Scientist: The target is the putative 30.6 kDa protein in the fumA 3' region, from Alteromonadaceae: MTYLLNWPWLQRCLAPWLLKRQSPRRKQLFLTFDDGPTPEVTPSLLALLTETGARATFFMLGQQVERYPSLTAQIHAQGHTLANHSFDHAPFHRISHQQKIQQVARTNAVIEAITHRSCRWFRAPQGRWDLRLLLYLARKGMTAVHWSRDSMDFRKWPPERLVQEFDSHPPVNGDIILFHDDDDRCVEALKTLIPRWQAQGFELCALESRS

The starting binder is a nanobody: QVQLVESGGGLVQPGGSLRLSCAASGFPDGFALVLIMGWFRQAPGQGLEAVAAILALGGPTYYADSVKGRFTISRDNSKNTLYLQMNSLRAEDTAVYYCAAAEEISAENWGYFDYWGQGTLVTVSS

Predicted structure:
């Protein structure tokens, strides 16, 4: 089995369809959090973001939004972007296209009931994309969002190891950074990382539409 | 159930031409929506090399520098077939040629092709 790493041609061709990173011309980082909201983690994450003046994007599961609508409303009220991460994180390679678009539509409905705005951002479970899904999202005016940097917080490493990974391989301008807010290790690491990145001149931004 | 079957290989003299075909079947969303198709080759004792690729939707093509201007990739959605037209063949083009397809991309497998044919041998020799 052969991997074709760094196909720059493929990445350039897909860039209009699949957002991996923002402009390198501005010193910005885009923190993104998958799989929330959760009462165990989200409140402390929000407190950290407020304390540091950072904004972020939350790719939420529709079932979690339904369970925790007040917490979801709090994320929105504090100026973060609410985004779609399917309804229940079904593995997209194992469900039909009709099931995928139902997952997207159902989650949009519960998010939009809180924000009163169209939800414009979607990230597929496990980062798995196919052409039919990308065409559907484009027709709905939604942006498919991947990431340029995986924090690897899913590996259950202690927070200092997460910090060490970012010290060894620093983020670059426009990075869209994947975290998961179903575990507090990201919050503990970000207590160190956010002030450090801000001292380096980075602005921590949410994904925003230009319309 | 996805199958890719190559044909059109054989023995040809330097400067000659061959056209490879790859018949595809079994794609759940149909051949036209297969995101990426490509041709790869492996010469004896060498690693696998990407030769050409084409995206869906009448999309852009990619060619290795070693074949630019000599090889043309195309896909015919009405026949569920991928082609490689090989002109001005050289001895160094001798290899087993594989058809490959990717229906999805993921964080772990950018440029990873899920489906492969069994290969067809091209020998360029006087």
């Amino acid at each position: 089995m052969t991997y074709l790493l760094n196909w720059p041609w493929l990445q350039r061709c897909l860039a209009p369809w699949l957002l991996k990173r923002q402009s390198p011309r501005r010193k910005q980082l885009f923190l993104t959090f998958d799989d929330g909201p959760t009462p165990e983690v989200t409140p402390s994450l929000l407190a950290l973001l407020t304390e540091t003046g950072a904004r972020a994007t939350f790719f939420m599961l529709g079932q979690q939004v339904e369970r925790y609508p007040s917490l979801t409303a709090q994320i929105h009220a504090q100026g973060h972007t609410l985004a779609n991460h399917s309804f229940d994180h079904a593995p997209f390679h194992r469900i039909s296209h009709q099931q995928k678009i139902q997952q997207v539509a159902r989650t949009n409905a519960v998010i939009e009931a809180i924000t009163h705005r169209s939800c414009r951002w979607f990230r597929a479970p496990q980062g798995r994309w196919d052409l039919r899904l990308l065409l559907y999202l484009a027709r709905k005016g939604m942006t498919a969002v991947h990431w340029s940097r995986d924090s690897m917080d899913f590996r259950k490493w202690p927070p200092e190891r997460l910090v060490q990974e970012f010290d060894s391989h620093p983020p670059v301008n426009g990075d869209i950074i994947l975290f998961h807010d179903d575990d507090d290790r990201c919050v503990e690491a970000l207590k160190t990382l956010i002030p450090r990145w801000q001292a380096q001149g980075f602005e921590l931004c949410a994904l925003e539409s230009r319309s | 159930q996805v199958q890719l079957v190559e044909s059109g290989g054989g023995l040809v003299q330097p400067g000659g031409s061959l056209r490879l075909s790859c018949a595809a079947s079994g794609f759940p969303d149909g051949f036209a929506l297969v995101l990426i198709m490509g041709w790869f080759r492996q010469a004896p004792g060498q690693g696998l090399e990407a030769v050409a690729a084409i995206l869906a939707l009448g999309g852009p093509t990619y060619y290795a520098d070693s074949v630019k201007g000599r090889f043309t990739i195309s896909r015919d959605n009405s026949k569920n077939t991928l082609y490689l037209q090989m002109n001005s063949l050289r001895a160094e083009d001798t290899a087993v040629y594989y058809c490959a397809a990717a229906e999805e991309i993921s964080a772990e497998n950018w440029g990873y092709f899920d489906y492969w044919g069994q290969g067809t041998l091209v020998t360029v020799s006087s």

Where do they meet?

Colleague: At a hydrophobic surface including target W7, W9, L10, L14 and L131, alongside the charged R128, D130 and R132. Numbering is sequential along each chain, not by an antibody scheme. The structures and all effects on binding are computed predictions, not measurements. Each step is compared with the reference, the best design so far.

Scientist: What does E108Y do in CDR3, where the glutamate has no steady target contact?

Colleague: It is predicted to be neutral, so the reference stays. The tyrosine only grazes target D150 and F154, probably burying too little of its ring to matter.

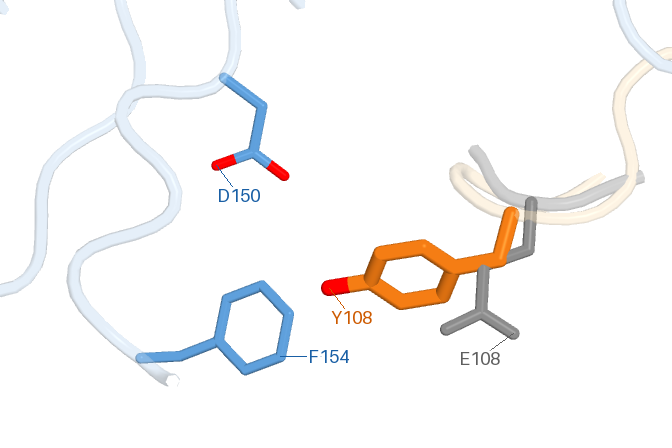
E108Y beside target D150 and F154, with the old side chain gray, the new one orange and target residues blue. Here and below, any dashes link polar atoms that lie close in one sampled model; the text follows the consensus of the predictions, so the two can differ.

Scientist: And L33S with A102L? In CDR1, L33 rests against target L131 and R132, while A102 in CDR3 has no regular partner.

Colleague: Predicted binding is reduced. Serine keeps R132 but loses L131, and L102 finds no lasting contact. Binder L57 and S106 gain target W17 and R128, while A53 and P60 lose target W7 and W9. Lost hydrophobic contact may contribute, but neither change is isolated.

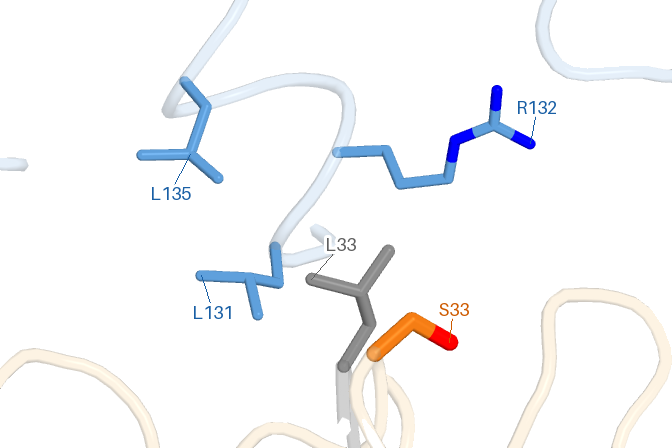
L33S with target L131, R132 and L135.

Scientist: What about T61F with E103P? T61 in CDR2 has a backbone hydrogen bond to target W9, and E103 in CDR3 skims target W129, D130 and L131.

Colleague: The pair is predicted to be deleterious. The binder has no reliable placement, so contacts cannot explain why. Proline might restrict CDR3, or phenylalanine might fit poorly.

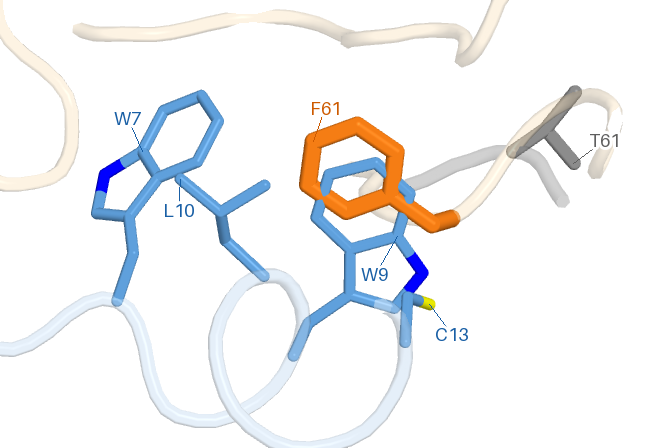
T61F laid onto the earlier design's pose, with target W7, W9, L10 and C13.

Scientist: Suppose L33V comes with Y62V. L33 meets target L131 and R132, and Y62 in CDR2 lies against target W9.

Colleague: The modelled interface deteriorates. V62 still reaches W9, but V33 only brushes L131, and binder I36 and L55 lose target L10 and W9. The smaller side chains may loosen the surrounding packing, though either could be responsible.

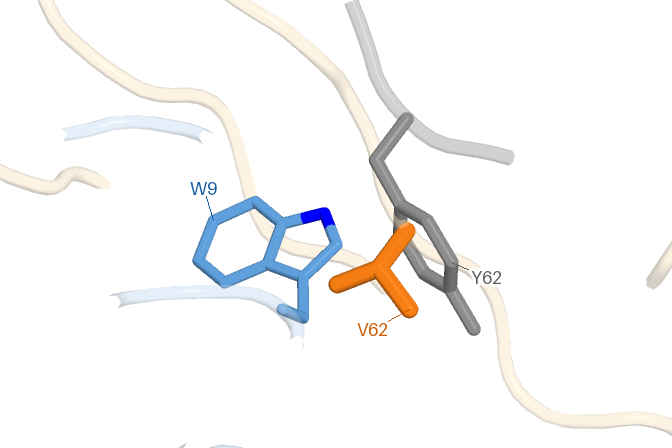
Y62V with target W9.

Scientist: I36 in CDR1 sits against target L10. How does I36G fare?

Colleague: It is predicted to destabilize the complex severely, and no dependable pose emerges. Glycine removes the hydrophobic side chain and frees the backbone, so isoleucine may matter both for covering L10 and for holding the local shape.

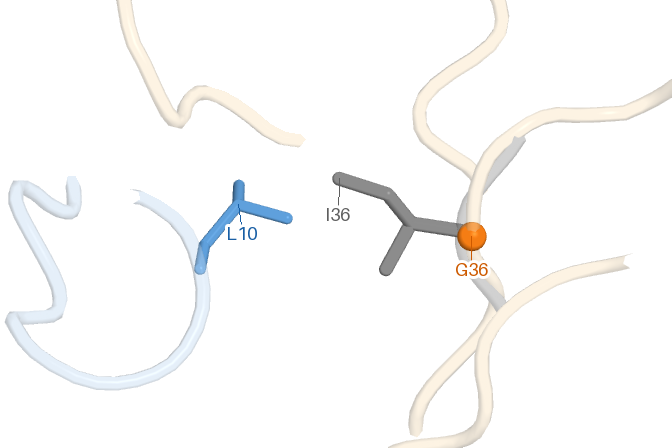
I36G with target L10.

Scientist: Then L57I with Y112M? L57 in CDR2 contacts target L131 and L135, and Y112 in CDR3 lightly meets target T2 and Y3.

Colleague: Predicted binding is improved, and both changes enter the reference. I57 lies against target W17 and L131, and M112 against target M1. Binder L55 gains target L14, and binder D29 is no longer near the like charge of target D130. Better hydrophobic fit and less repulsion are plausible reasons, with the credit belonging to the pair.

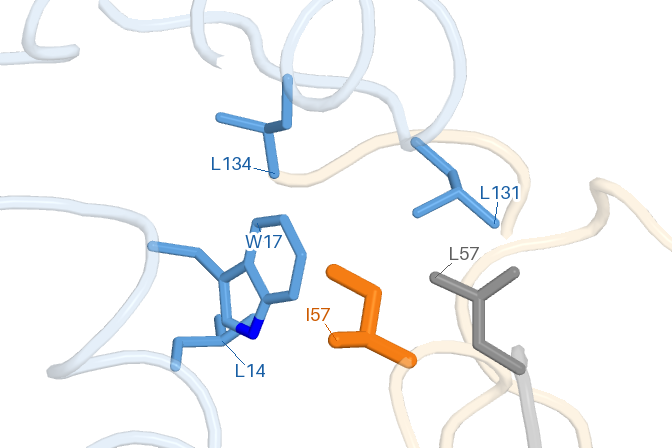
L57I with target L14, W17, L131 and L134, the old binder laid onto the new pose.

Scientist: What of A56S in CDR2, where alanine just reaches target L131?

Colleague: Predicted binding is essentially unchanged, so alanine stays. Serine makes the same faint contact, and its hydroxyl apparently has little to gain beside a leucine.

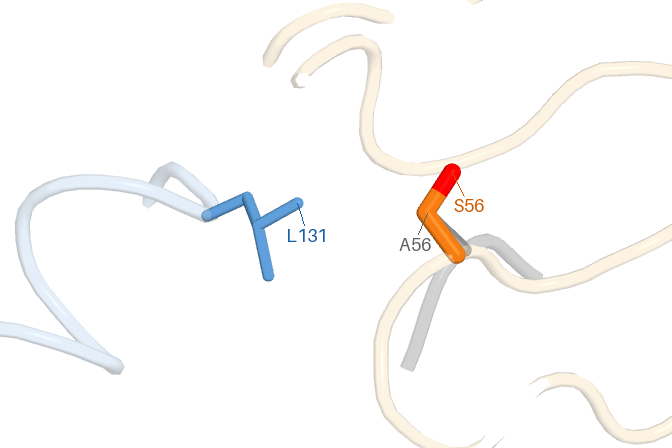
A56S with target L131.

Scientist: How about T61M, at the residue with the backbone hydrogen bond to target W9?

Colleague: This is predicted to be neutral and is not kept. The bond survives, as a backbone interaction can when a side chain is swapped. Binder A53 and F113 gain target L5 while L55 loses target L14, perhaps an even trade.

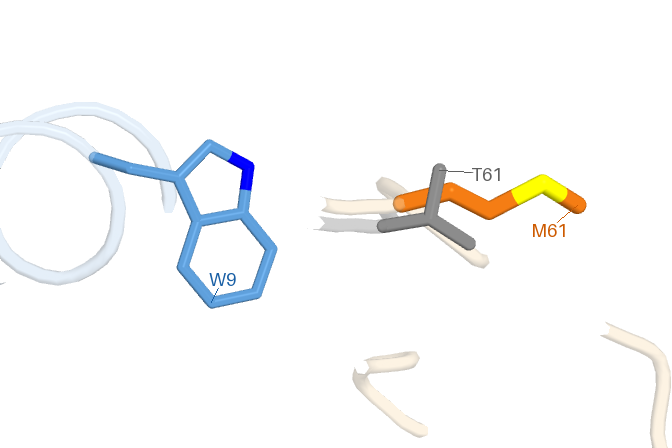
T61M with target W9.

Scientist: And L33I, given that the leucine leans on target L131 and R132?

Colleague: The modelled interface is about as good as before, and the reference stands. Isoleucine keeps both partners, consistent with its similar size and chemistry. Binder L48 and W116 gain target Y3, and F113 gains target L5, but L55 again loses target L14.

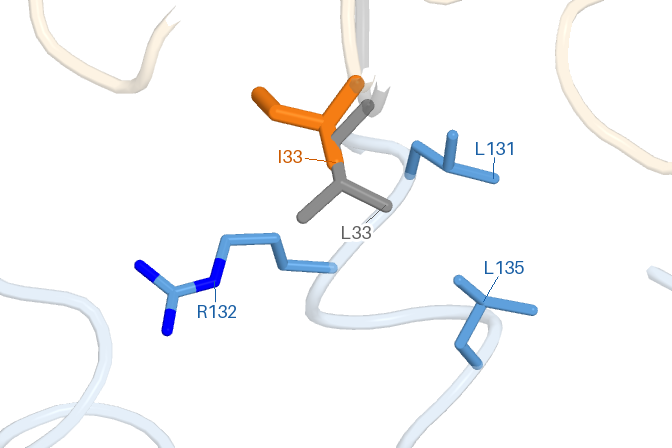
L33I with target L131, R132 and L135.

Scientist: What happens with P60V and A107F? P60 in CDR2 touches target C13, and A107 in CDR3 touches target W147.

Colleague: Predicted binding is greatly reduced. V60 meets target W9 and C13, and F107 meets target L18, W129 and H146. Among other shifts, binder W110 exchanges target L18 for L10, and L55 loses target L14. The phenyl ring may displace W110, or losing proline may relax CDR2. New contacts need not mean a better fit.

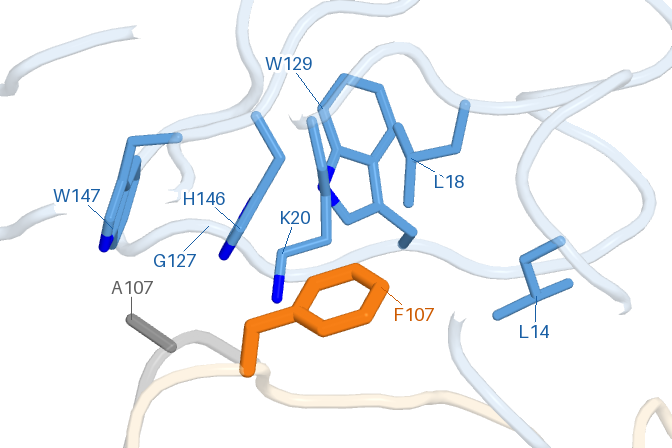
A107F with target L14, L18, K20, G127, W129, H146 and W147.

Scientist: Consider L33Y with I36P. L33 covers target L131 and R132, and I36 covers target L10.

Colleague: Together they are predicted to be strongly deleterious, and the binder cannot be placed with confidence. Proline removes a backbone hydrogen bond donor and may distort the end of CDR1. That would fit the sensitivity seen with I36G, although the bulky tyrosine may also contribute.

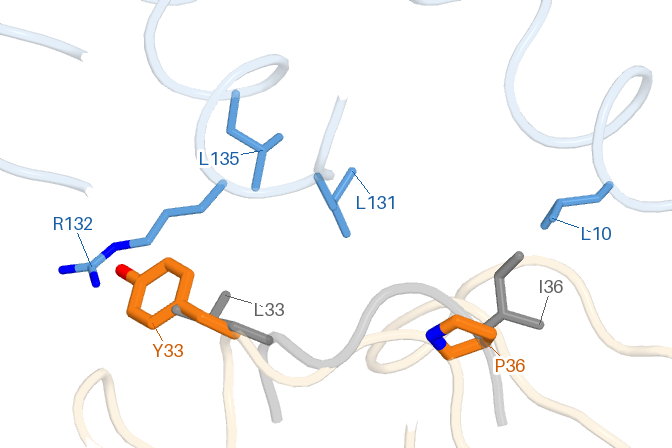
L33Y and I36P with target L10, L131, R132 and L135.

Scientist: What about D29H with S106Q? D29 in CDR1 forms a salt bridge with target R132, and S106 in CDR3 rests on target R128.

Colleague: They are predicted to destabilize the complex. Q106 keeps R128, but H29 only grazes R132, and binder L55 loses target L14. Histidine cannot supply the negative charge, so the missing salt bridge is a likely cause, though the changes are not separated.

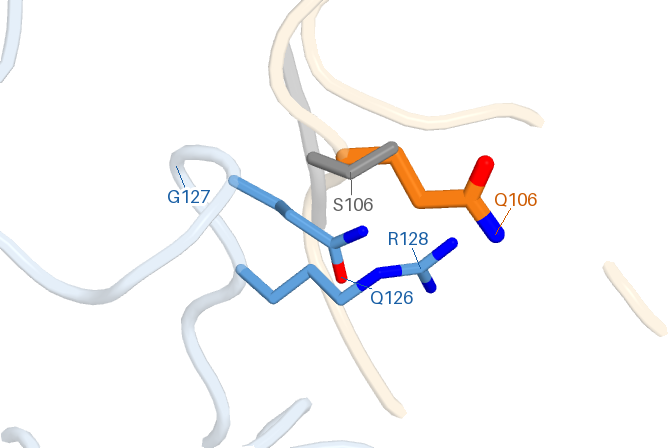
S106Q with target Q126, G127 and R128.

Scientist: And L33D, replacing the leucine against target L131 and R132?

Colleague: It is predicted to be beneficial and joins the reference. D33 gives up L131 but forms a salt bridge with R132. Binder A56 now settles against L131, I57 gains target L135, and L48 gains target Y3. Since isoleucine is neutral here, the advantage probably comes from charge pairing, while CDR2 covers the nearby leucines.

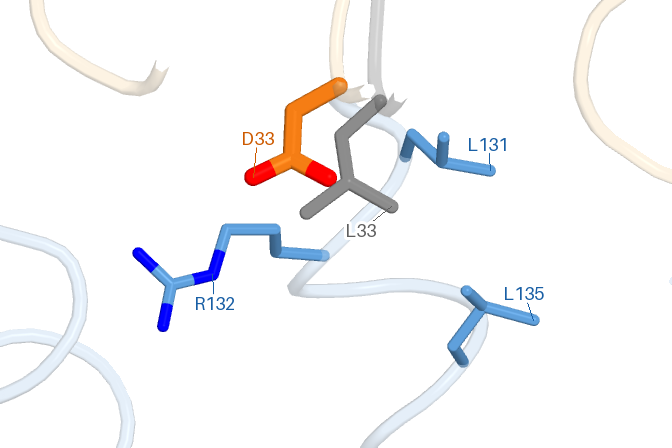
L33D with target L131, R132 and L135.

Scientist: What does T61M do on this reference? T61 still has its backbone hydrogen bond to target W9.

Colleague: The modelled interface deteriorates sharply. M61 loses the bond and hardly reaches W9, while binder P60 loses W9 and W110 loses target H146. The same change is neutral before L33D, so its effect depends on the background. Perhaps D33 seats the binder in a way that leaves less room for methionine.

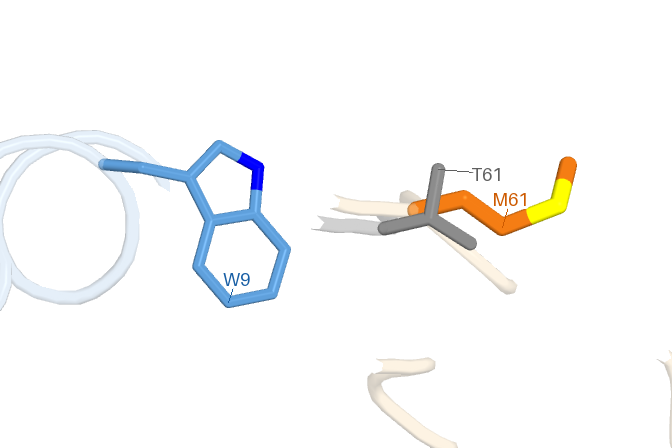
T61M with target W9.

Scientist: How about T61I with F113R? T61 bonds to target W9, while F113 in CDR3 lies against target W7 and shares a backbone-to-backbone hydrogen bond with target Y3.

Colleague: Predicted binding falls steeply, with no trustworthy pose to inspect. Arginine puts a charge where an aromatic ring meets tryptophan, which may be costly, but position 61 is also sensitive in this background.

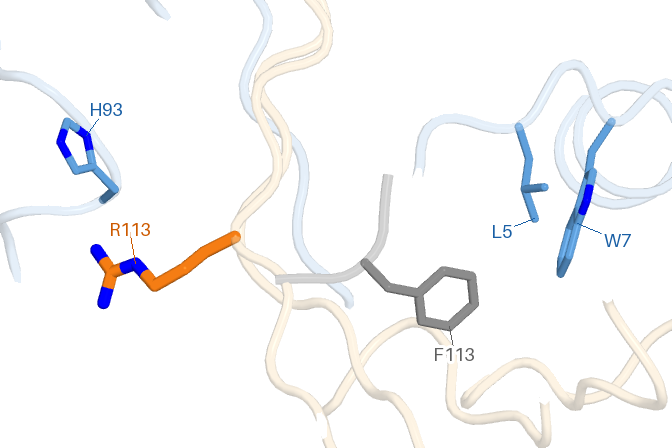
F113R laid onto the earlier design's pose, with target L5, W7 and H93.

Scientist: And F113V alone, starting from those same contacts with target Y3 and W7?

Colleague: It is predicted to be highly deleterious, again leaving the placement uncertain. Here position 113 is isolated. Valine is hydrophobic too, so the size or flat aromatic face of phenylalanine probably matters.

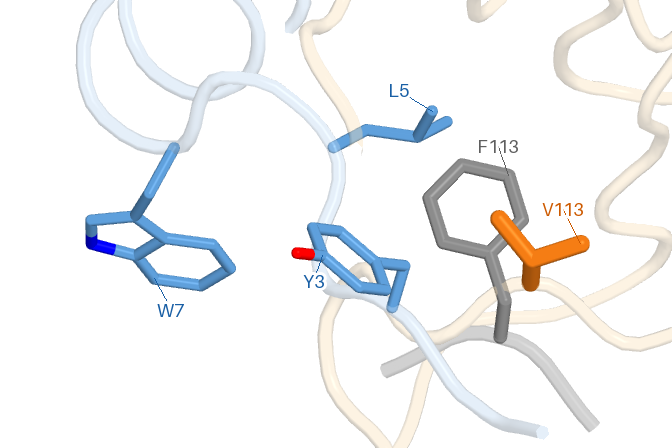
F113V with target Y3, L5 and W7.

Scientist: What about V34I in CDR1 with I54F in CDR2? Neither old residue contacts the target consistently.

Colleague: The pair is predicted to stabilize the complex and becomes the reference. I34 still has no steady partner, and F54 only brushes target W9. The backbone hydrogen bond to W9 passes from binder T61 to P60, replacing the proline's packing there. Binder W110 and F113 gain target L5 and L4, while L48 loses target Y3. Direct contacts do not explain the gain; one or both changes may reshape the loops from within.

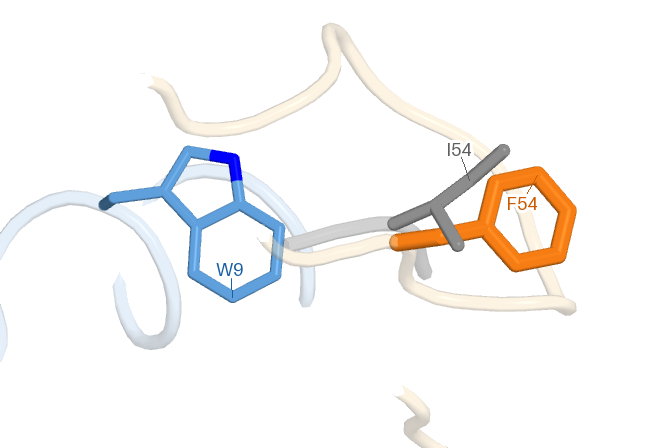
I54F with target W9.

Scientist: Which design comes out best overall?

Colleague: The one carrying L33D, V34I, I54F, L57I and Y112M. Its predicted binding is greatly improved over the start, and its interface is modelled with confidence: QVQLVESGGGLVQPGGSLRLSCAASGFPDGFADILIMGWFRQAPGQGLEAVAAFLAIGGPTYYADSVKGRFTISRDNSKNTLYLQMNSLRAEDTAVYYCAAAEEISAENWGMFDYWGQGTLVTVSS

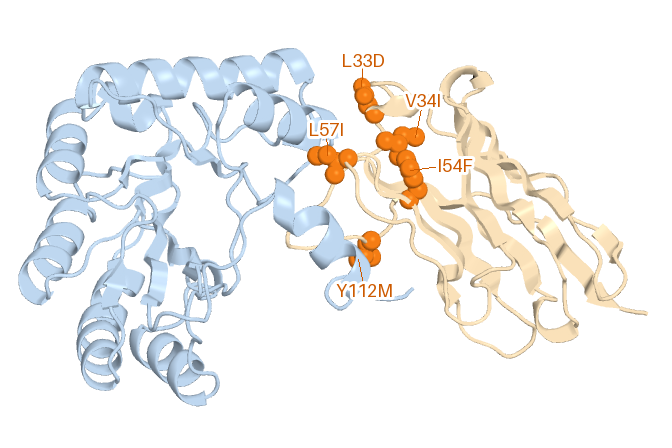
The final complex, with the target pale blue, the binder pale orange and side chains that differ from the start as orange spheres.

Scientist: So what does this target want from a binder?

Colleague: The predictions favor broad hydrophobic coverage, with acidic partners for the target's arginines. Binder D29 and D33 pair with target R132, and E104 with target R128. Aliphatic side chains suit the helices: binder I36 and L55 cover the stretch around target L10, while L35 and I57 meet target L131. Binder I105 contacts target L14 and bonds to the backbone of target W129. Among the binder's aromatics, Y62 meets target W7 and W9, F113 meets target L4 and W7, and W110 reaches target L5, L18, K20 and H146.

The predictions argue most directly against glycine at binder position 36, valine at 113 and, once D33 is present, methionine at 61. Paired changes also suggest, less certainly, keeping the charge at 29, the aromatic ring at 62 and a small residue at 107, and avoiding proline at 36 and 103.